# Tuning a nanobody against a Caenorhabditis nuclear receptor protein

The target is a nuclear receptor domain-containing protein from Caenorhabditis.

Target sequence: MSCLVCETDAHGQHFGIRCCRACAAFFRRTLTMNLRYKCRFDRKCEVSFNKRYSCRCCRYEKCVRVGMRKDSELFF

Starting nanobody, numbered sequentially along the chain: QVQLQESGGGLVQAGGSLRLSCAASGTISSFLAVGWYRQAPGKEREFVATIDRVEITNYADSVKGRFTISRDNAKNTVYLQMNSLKPEDTAVYYCAVADPSSARRLYDFAYWGQGTQVTVSS

The predicted pose of the binder on its target:
């Protein structure tokens, strides 16, 4: 089973979609810390396992686009 | 096909406030993002504010601290609260949505309202 955000192996659901723990933590951190990212390119960066660290802006936008939603996991 | 209708524009003195509303024919909480843009006469349309599906907001530098975008899912409406208005805020204000069925990116705004005029006098 693959993470809908970065395509690495995923073993469960977080925030309503199948995703890996790293993308779940990234999403939680972004929302709880009210973080904003800027893309240094054209906001079309590829988000994959080997490239998920290269653009936080595009990673966040993909989290939203693939259906990640707020739920109680934000607080644990 | 999504239909949008802005309301709440008008004439206001500098330093005053207005609240714009954007009503949509779809479920507002299902859009990837909703945005407000504005266009003054003779100028290009410019970004004002966005709110995405998980309620993260972004603002143009020129309006930060004065404008607030919010969403009320029960009323199926997005608002733009505009405080401390300045003459340079005078423009037609448009709402726009990124619909998940047609948008490939979070901010692919394919549907636009007709606009509402905001005029700020000194």
């Amino acid at each position: 089973m693959s993470c809908l955000v970065c395509e690495t192996d995923a073993h469960g659901q977080h925030f309503g979609i199948r995703c890996c723990r790293a993308c779940a933590a990234f999403f939680r951190r972004t929302l709880t810390m009210n973080l904003r990212y800027k893309c240094r390119f054209d906001r079309k960066c590829e988000v994959s396992f080997n490239k998920r660290y290269s653009c936080r802006c595009c990673r966040y936008e993909k989290c939203v686009r693939v259906g990640m939603r707020k739920d109680s996991e934000l607080f644990f | 096909q999504v239909q949008l209708q802005e309301s709440g524009g008008g004439l206001v003195q500098a330093g005053g406030s207005l609240r714009l509303s954007c009503a949509a024919s779809g479920t507002i909480s299902s859009f990837l993002a909703v945005g407000w843009y504005r266009q003054a006469p003779g100028k290009e349309r410019e970004f004002v504010a966005t709110i995405d599906r998980v309620e993260i907001t972004n603002y143009a530098d020129s309006v930060k601290g004065r404008f607030t975008i919010s969403r009320d899912n029960a009323k199926n409406t997005v608002y733009l609260q505009m405080n401390s208005l300045k003459p340079e805020d005078t423009a037609v204000y448009y709402c726009a949505v990124a619909d998940p069925s047609s948008a490939r990116r979070l901010y692919d705004f394919a549907y636009w309202g007709q606009g509402t005029q905001v005029t700020v006098s000194s």

The structures and binding effects described here, however plausible, were computed and not measured.

## Step 1: S101A+R104K+Y107R

These substitutions all fell in the nanobody's CDR3 loop. Ser101 had no lasting target contact, Arg104 grazed the target's Arg65, and Tyr107 lay against its Arg43 and Glu61.

After the change, the binder was predicted to hold on far more loosely than the template, the best design so far (here, the starting sequence). No reliable pose emerged. Losing the tyrosine ring may have mattered, but its effect could not be separated from the others.

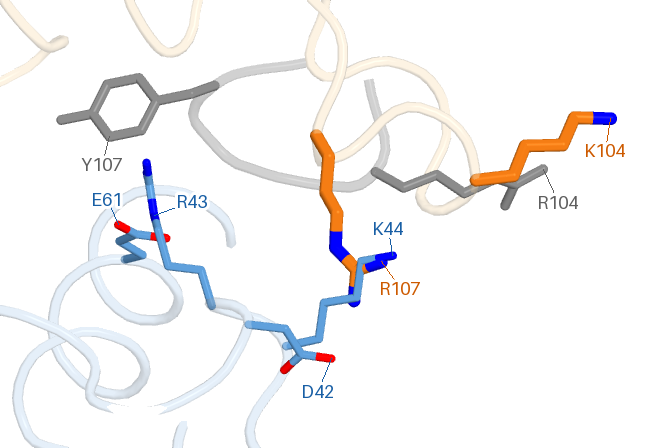
Y107R and R104K overlaid on the template's pose near target Arg43, Lys44 and Glu61, with old side chains gray, new ones orange and target residues blue. These views use one predicted model apiece and draw its polar contacts as dashes; a bond that most other predictions lack is treated as absent in the text.

## Step 2: D52N+R104S

In CDR2, Asp52 formed a hydrogen bond with the target's Tyr60, while CDR3's Arg104 only brushed target Arg65.

Compared with the template, the prediction was much worse, and the binder's position became uncertain. Asparagine is close to aspartate in shape but lacks its charge, so it may have been a poorer partner for the tyrosine hydroxyl. Shortening residue 104 could also have contributed.

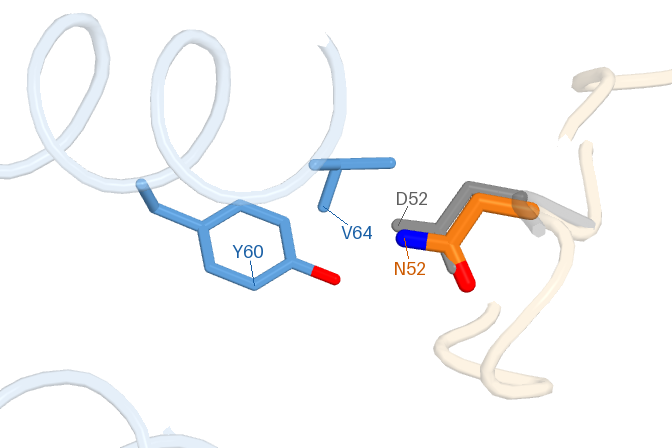
D52N beside the target's Tyr60 and Val64.

## Step 3: L32V+L106W

One leucine shrank and another gave way to a large ring. Leu32 in CDR1 had rested against target Arg65, and Leu106 in CDR3 against target Glu61 and Val64.

With both substitutions, the complex was expected to form far less readily, and no dependable structure resulted. Tryptophan may have been too bulky for its place against the target helix, or valine too short to reach Arg65.

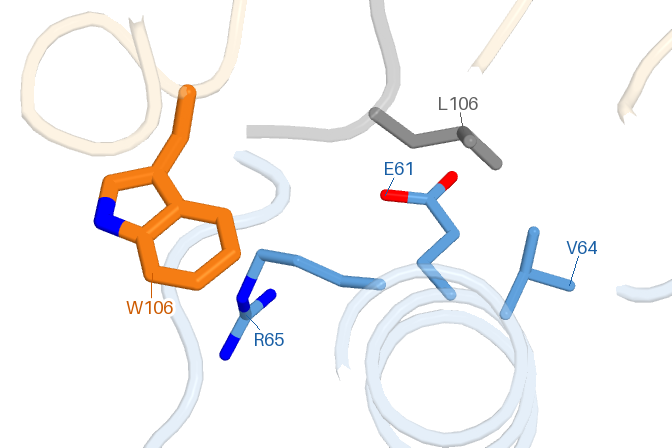
L106W with target residues Glu61, Val64 and Arg65.

## Step 4: R53L+L106Y

The binder's Arg53, in CDR2, made glancing contact with target Val64 and Gly67. Leu106 provided the packing against target Glu61 and Val64.

The pair was predicted to be strongly unfavorable, leaving the binding mode unresolved. A second aromatic replacement for Leu106 had now appeared in a weaker design, hinting at limited room, although removing the charged Arg53 was another possible cause.

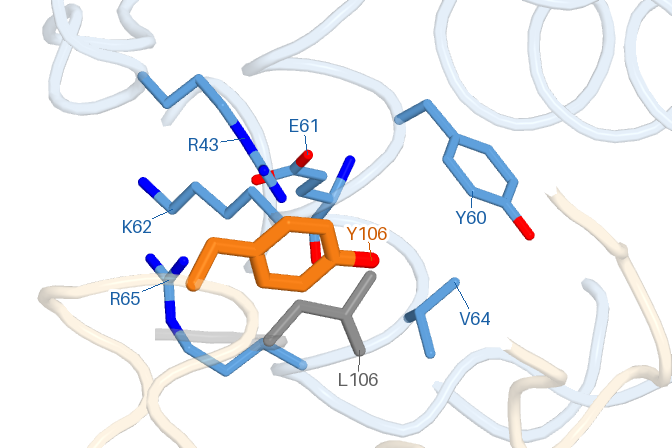
L106Y among the target's Tyr60, Glu61, Val64 and Arg65.

## Step 5: S102T+R104K+Y107R

Within CDR3, Ser102 made no persistent contact with the target. Arg104 skimmed the target's Arg65, and Tyr107 leaned on its Arg43 and Glu61.

What this combination produced was much weaker predicted binding, with no trustworthy pose. It shared R104K+Y107R with step 1, suggesting that this template tolerated the pair poorly, though the pair was never tested alone.

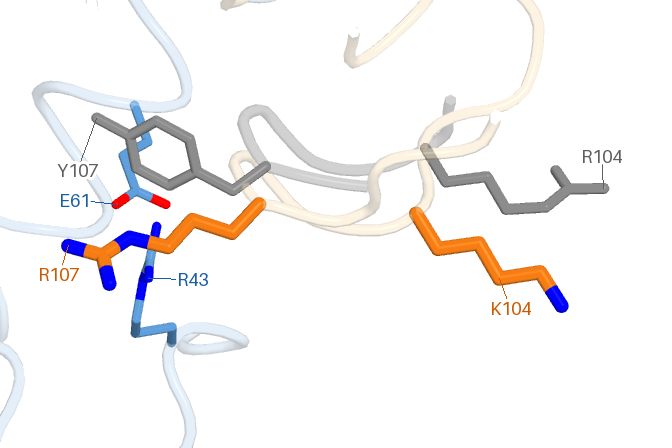
Y107R and R104K near target Arg43 and Glu61.

## Step 6: V34M+Y107R

The binder's Val34, in CDR1, had no regular contact with the target, whereas Tyr107 covered parts of target Arg43 and Glu61.

After these substitutions, the modelled binder gripped far more loosely than the template and could not be placed with confidence. Y107R was the common thread with steps 1 and 5. Perhaps this version of the interface depended on the ring's packing, but Met34 might also have disturbed the nanobody itself.

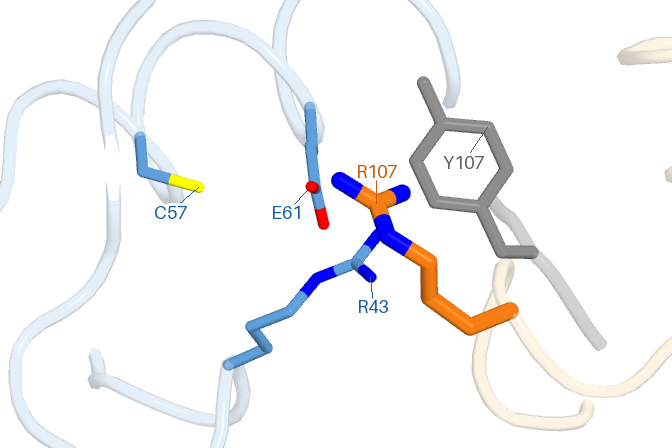
Y107R alongside the target's Arg43, Cys57 and Glu61.

## Step 7: L32Q+Y107W

Glutamine replaced the binder's Leu32, which had touched target Arg65. Tryptophan replaced Tyr107, the neighbor of target Arg43 and Glu61.

Against the template, this variant was computed to be far worse, and its pose was unreliable. Keeping residue 107 aromatic was not enough here. The larger ring may have fitted badly, or the polar glutamine may have lost useful packing.

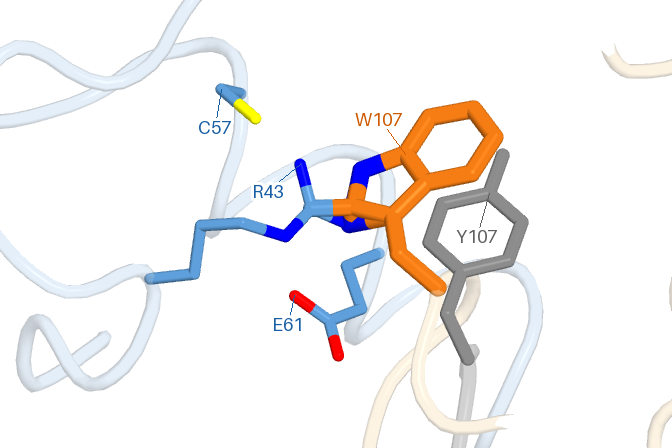
Y107W next to target residues Arg43, Cys57 and Glu61.

## Step 8: D52W+N58D+R105Y

In CDR2, Asp52 supplied the hydrogen bond to target Tyr60, and Asn58 lightly touched target Arg36. In CDR3, Arg105 lay alongside target Lys44.

The altered binder was predicted to form its complex much less readily, and no convincing arrangement appeared. Tryptophan cannot stand in for a small hydrogen-bond acceptor, making D52W a plausible culprit that could have masked whatever the other substitutions did.

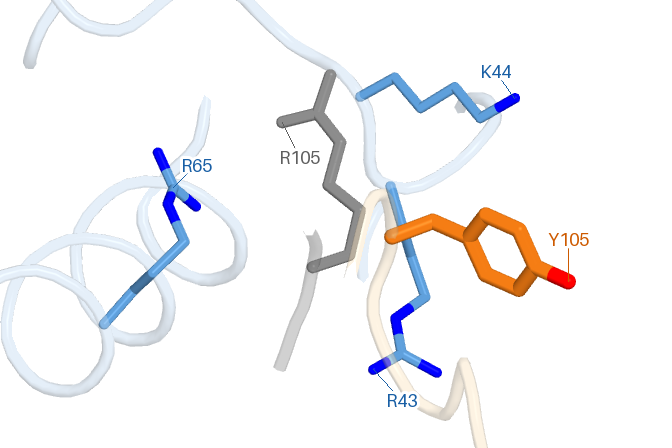
R105Y near the target's Arg43, Lys44 and Arg65.

## Step 9: D52F+T57S

Both substitutions touched hydrogen-bonding residues in CDR2. Asp52 bonded to the target's Tyr60, and Thr57 made a backbone hydrogen bond with its Arg36.

The predicted effect was highly unfavorable, with no secure placement on the target. Serine can in principle keep a backbone bond, whereas phenylalanine has no polar group to offer Tyr60. That made position 52 the likelier source of trouble.

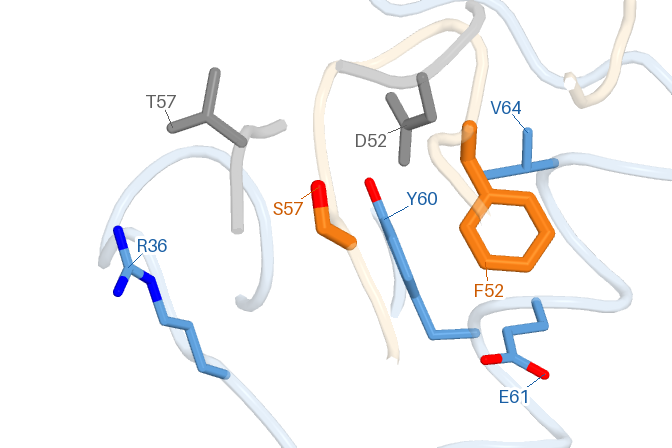
D52F and T57S with target Arg36, Tyr60, Glu61 and Val64.

## Step 10: D52M+V54W+N58D

The binder's Val54 nestled against target Phe27, Leu31 and Arg69. Elsewhere in CDR2, Asp52 bonded to target Tyr60 and Asn58 just reached target Arg36.

The result was far weaker computed binding and an undetermined pose. Methionine presumably gave up the Tyr60 bond, and tryptophan may have overfilled the space that valine occupied.

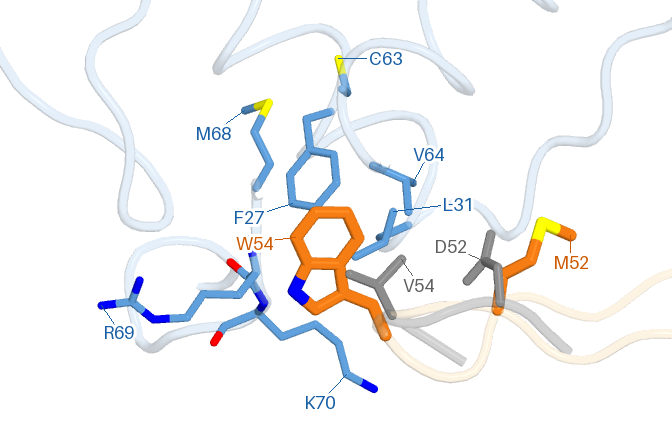
V54W and D52M near the target's Phe27, Leu31, Val64 and Arg69.

## Step 11: D52G+R53K

Glycine removed the Asp52 side chain that bonded to target Tyr60. Next door, lysine replaced Arg53, which had only slight contact with target Val64 and Gly67.

Afterward, the binder was expected to hold on much more loosely, and its orientation was unclear. Since R53K preserved the charge, the missing aspartate seemed the stronger suspect. Crowding alone could hardly explain the results at 52, as even glycine fared poorly.

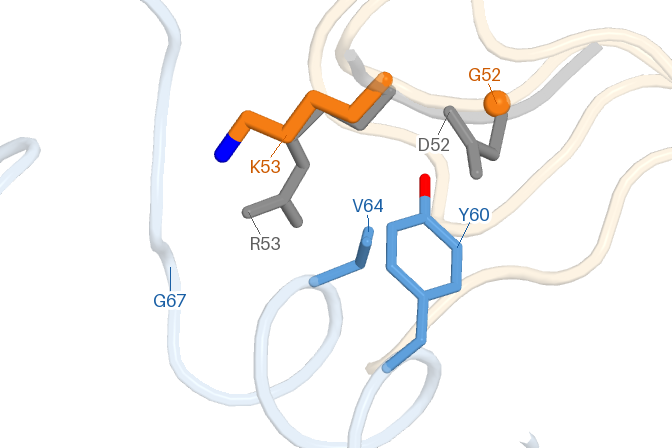
D52G and R53K beside target Tyr60, Val64 and Gly67.

## Step 12: T57S+L106Y

In the template, the binder's Thr57 met target Arg36 through a backbone hydrogen bond, and Leu106 pressed against target Glu61 and Val64.

The variant came out far below the template in the prediction, without a credible pose. L106Y had also featured in step 4 with a different partner, strengthening the idea that a ring fitted poorly there. T57S, however, had no favorable showing of its own either.

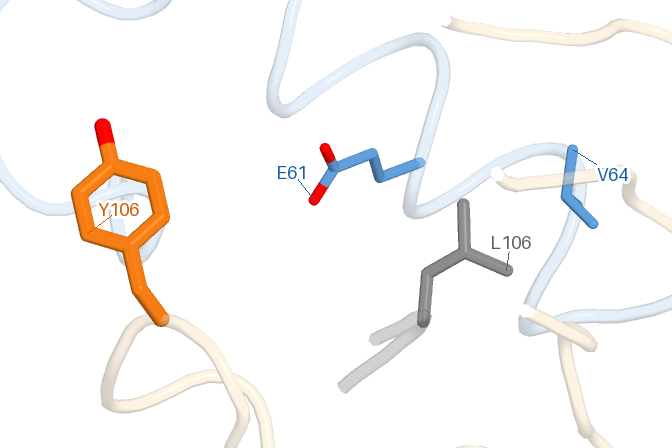
L106Y by the target's Glu61 and Val64.

## Step 13: I56D+T57E+N58W

This step rewrote a stretch of CDR2. Ile56 sat against target Leu31, Arg36 and Tyr60, Thr57 made its backbone bond with Arg36, and Asn58 grazed that same arginine.

The complex was predicted to form far less readily, and no firm structure emerged. Acidic residues can pair with arginine, but aspartate at 56 would put a charge against a largely nonpolar patch. That cost may have outweighed any attraction.

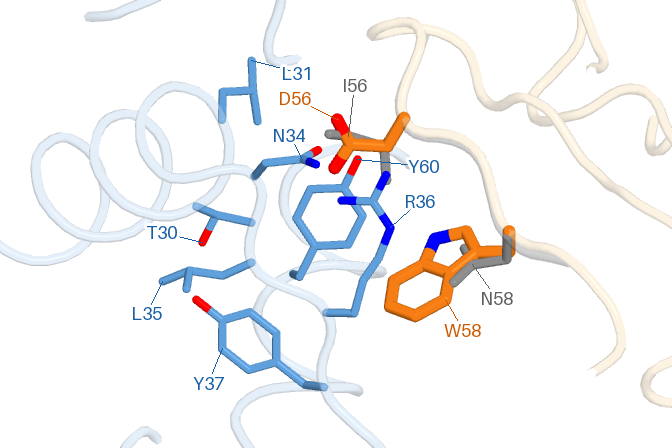
I56D and N58W near target Leu31, Leu35, Arg36 and Tyr60.

## Step 14: T57I+L106P+Y107F

The binder's Thr57 had its backbone bond with target Arg36. Leu106 contacted target Glu61 and Val64, and Tyr107 contacted target Arg43 and Glu61.

Together, the substitutions were computed to be very unfavorable, and the pose was left in doubt. Proline restricts the backbone and reaches less far than leucine, so it may have distorted CDR3. Losing the hydroxyl groups at 57 and 107 could have added to the damage.

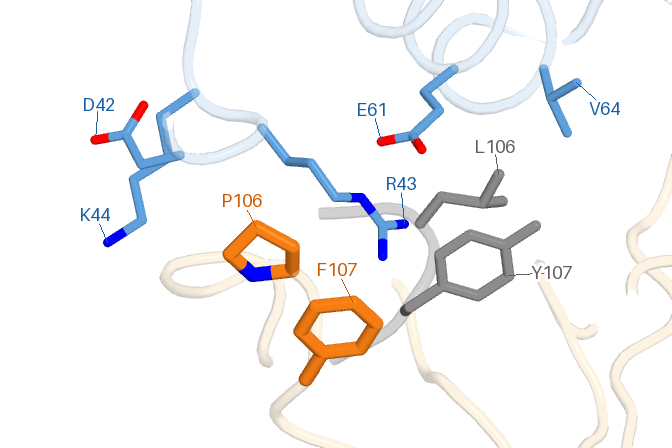
L106P and Y107F with the target's Arg43, Lys44, Glu61 and Val64.

## Step 15: S102T+R105Y

Both positions belonged to CDR3. Ser102 had no stable contact with the target, and Arg105 rested against target Lys44.

What this pair produced was much tighter predicted binding, and the variant became the template.

Thr102 still made no consistent contact, and Tyr105 lay against Lys44 as the arginine had, so the contacts alone did not explain the gain. Tyrosine plausibly removed repulsion between positive side chains while offering a flat surface to the lysine. Threonine may also have helped shape the loop. Both substitutions had appeared in weaker designs (steps 5 and 8), a reminder that a combination's result need not apply to each member.

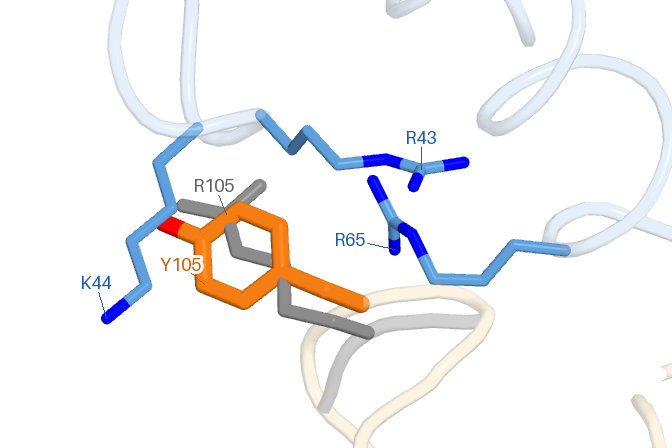
R105Y beside target residues Arg43, Lys44 and Arg65.

## Step 16: D52W+L106H

In the new template, the binder's Asp52 still bonded to target Tyr60, and Leu106 still lay against target Glu61 and Val64.

After these substitutions, the predicted hold was far looser than the template's, with no reliable pose. Thr102 and Tyr105 did not rescue the design. The lost hydrogen bond, a polar ring in place of leucine, or both probably accounted for the drop.

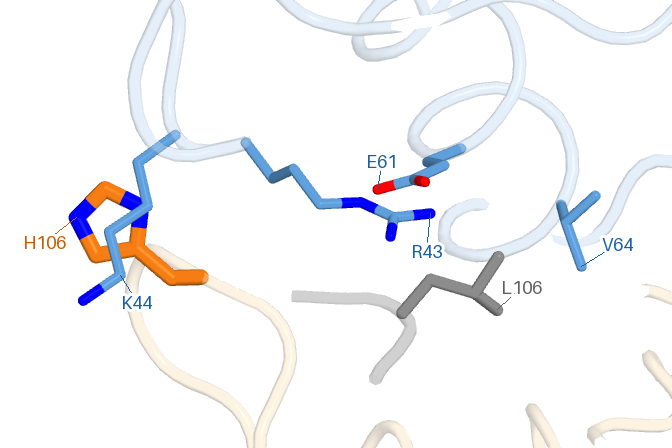
L106H near the target's Arg43, Lys44, Glu61 and Val64.

## Step 17: I56F+R104K+Y107R

In CDR2, Ile56 contacted target Leu31, Arg36 and Tyr60. In CDR3, Arg104 by now made a backbone hydrogen bond with target Arg65, and Tyr107 lay against target Arg43 and Glu61.

Relative to the template, predicted binding was better, and all three substitutions were carried forward.

Phe56 kept the isoleucine's partners and extended to target Thr30, Asn34 and Leu35. The binder's Thr57 gained a further hydrogen bond with Arg36, and Lys104 retained the backbone bond with Arg65. There were apparent costs too: Leu32 lost its contact with Arg65, while Arg107 lost Glu61 and stayed against Arg43, bringing like charges together.

The broader packing of Phe56 was the most plausible benefit, though it was not isolated. R104K+Y107R had accompanied large losses in steps 1 and 5, so its effect may have depended on the surrounding sequence.

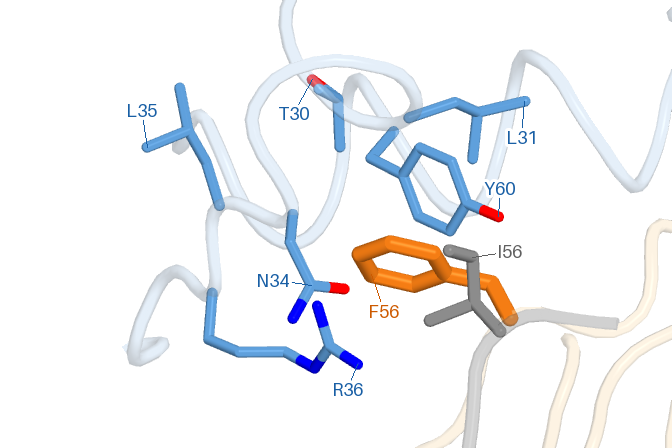
I56F among target Thr30, Leu31, Asn34, Leu35, Arg36 and Tyr60.

## Step 18: F56Y+K104R

Tyrosine added a hydroxyl to the binder's Phe56, whose ring touched target Thr30, Leu31, Asn34, Leu35, Arg36 and Tyr60. Lys104, with its backbone bond to target Arg65, reverted to arginine.

The complex was expected to form about as readily as before, so the template stayed unchanged.

Tyr56 lost the Asn34 contact but kept the rest and formed a hydrogen bond to the backbone of Leu35. Arg104 preserved the bond with Arg65, and the binder's Leu32 touched Arg65 again. The new hydrogen bond may merely have repaid the cost of stripping water from the hydroxyl.

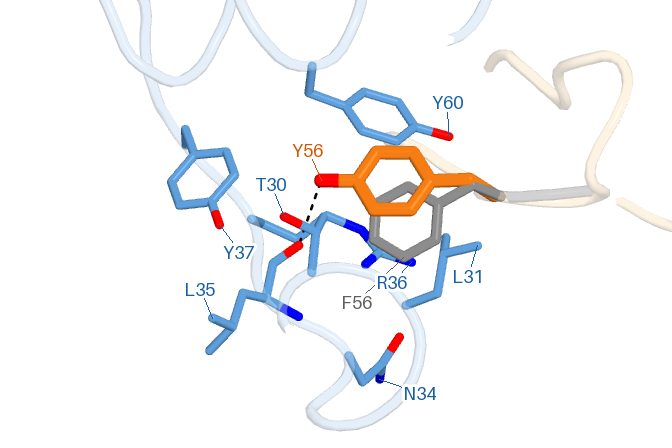
F56Y with the target's Thr30, Leu31, Asn34, Leu35, Arg36 and Tyr60.

## What the predictions favor

The best design came from step 17 and carried I56F+S102T+R104K+R105Y+Y107R. It had a confidently modelled interface and far better predicted binding than the starting nanobody.

Final sequence: QVQLQESGGGLVQAGGSLRLSCAASGTISSFLAVGWYRQAPGKEREFVATIDRVEFTNYADSVKGRFTISRDNAKNTVYLQMNSLKPEDTAVYYCAVADPSTAKYLRDFAYWGQGTQVTVSS

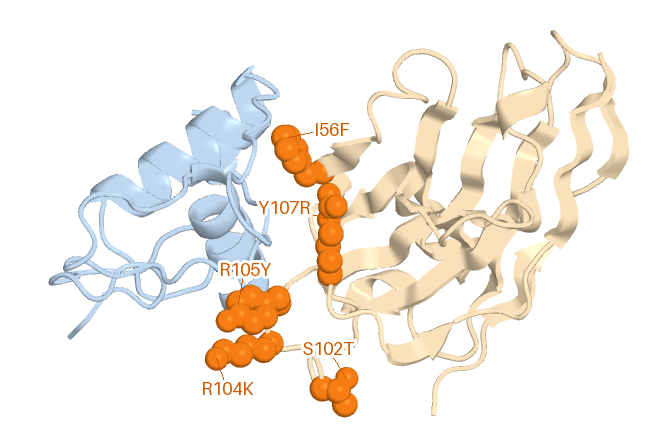
The final complex, with the target pale blue, the binder pale orange and side chains that differ from the start shown as orange spheres.

CDR2 carried much of the interface. The predictions favor an aromatic residue at binder position 56, phenylalanine or tyrosine, against the target surface around Leu31, Arg36 and Tyr60. They also favor keeping Asp52 for its hydrogen bond to target Tyr60, and the compact Val54 against target Phe27 and Leu31. Polar contacts completed the loop's hold: Arg53 bonded to the backbone of target Val64, Glu55 formed a salt bridge with target Lys70, and Thr57 bonded to target Arg36.

In CDR3, the predictions favor Tyr105 beside target Lys44, together with Thr102, and leucine at 106 against target Glu61 and Val64. Either lysine or arginine served at 104, where the bond with target Arg65 ran through the backbone. Arg107 was tolerated in the best design, but its closeness to target Arg43 makes it a doubtful feature to copy.

The changes to avoid appear to be replacing Asp52, putting a ring or proline at 106, and introducing a bulky residue at 54 or an acid at 56. Each was tested only alongside other substitutions, so these remain inferences, best supported at 52 and 106, where every replacement came with far weaker predicted binding.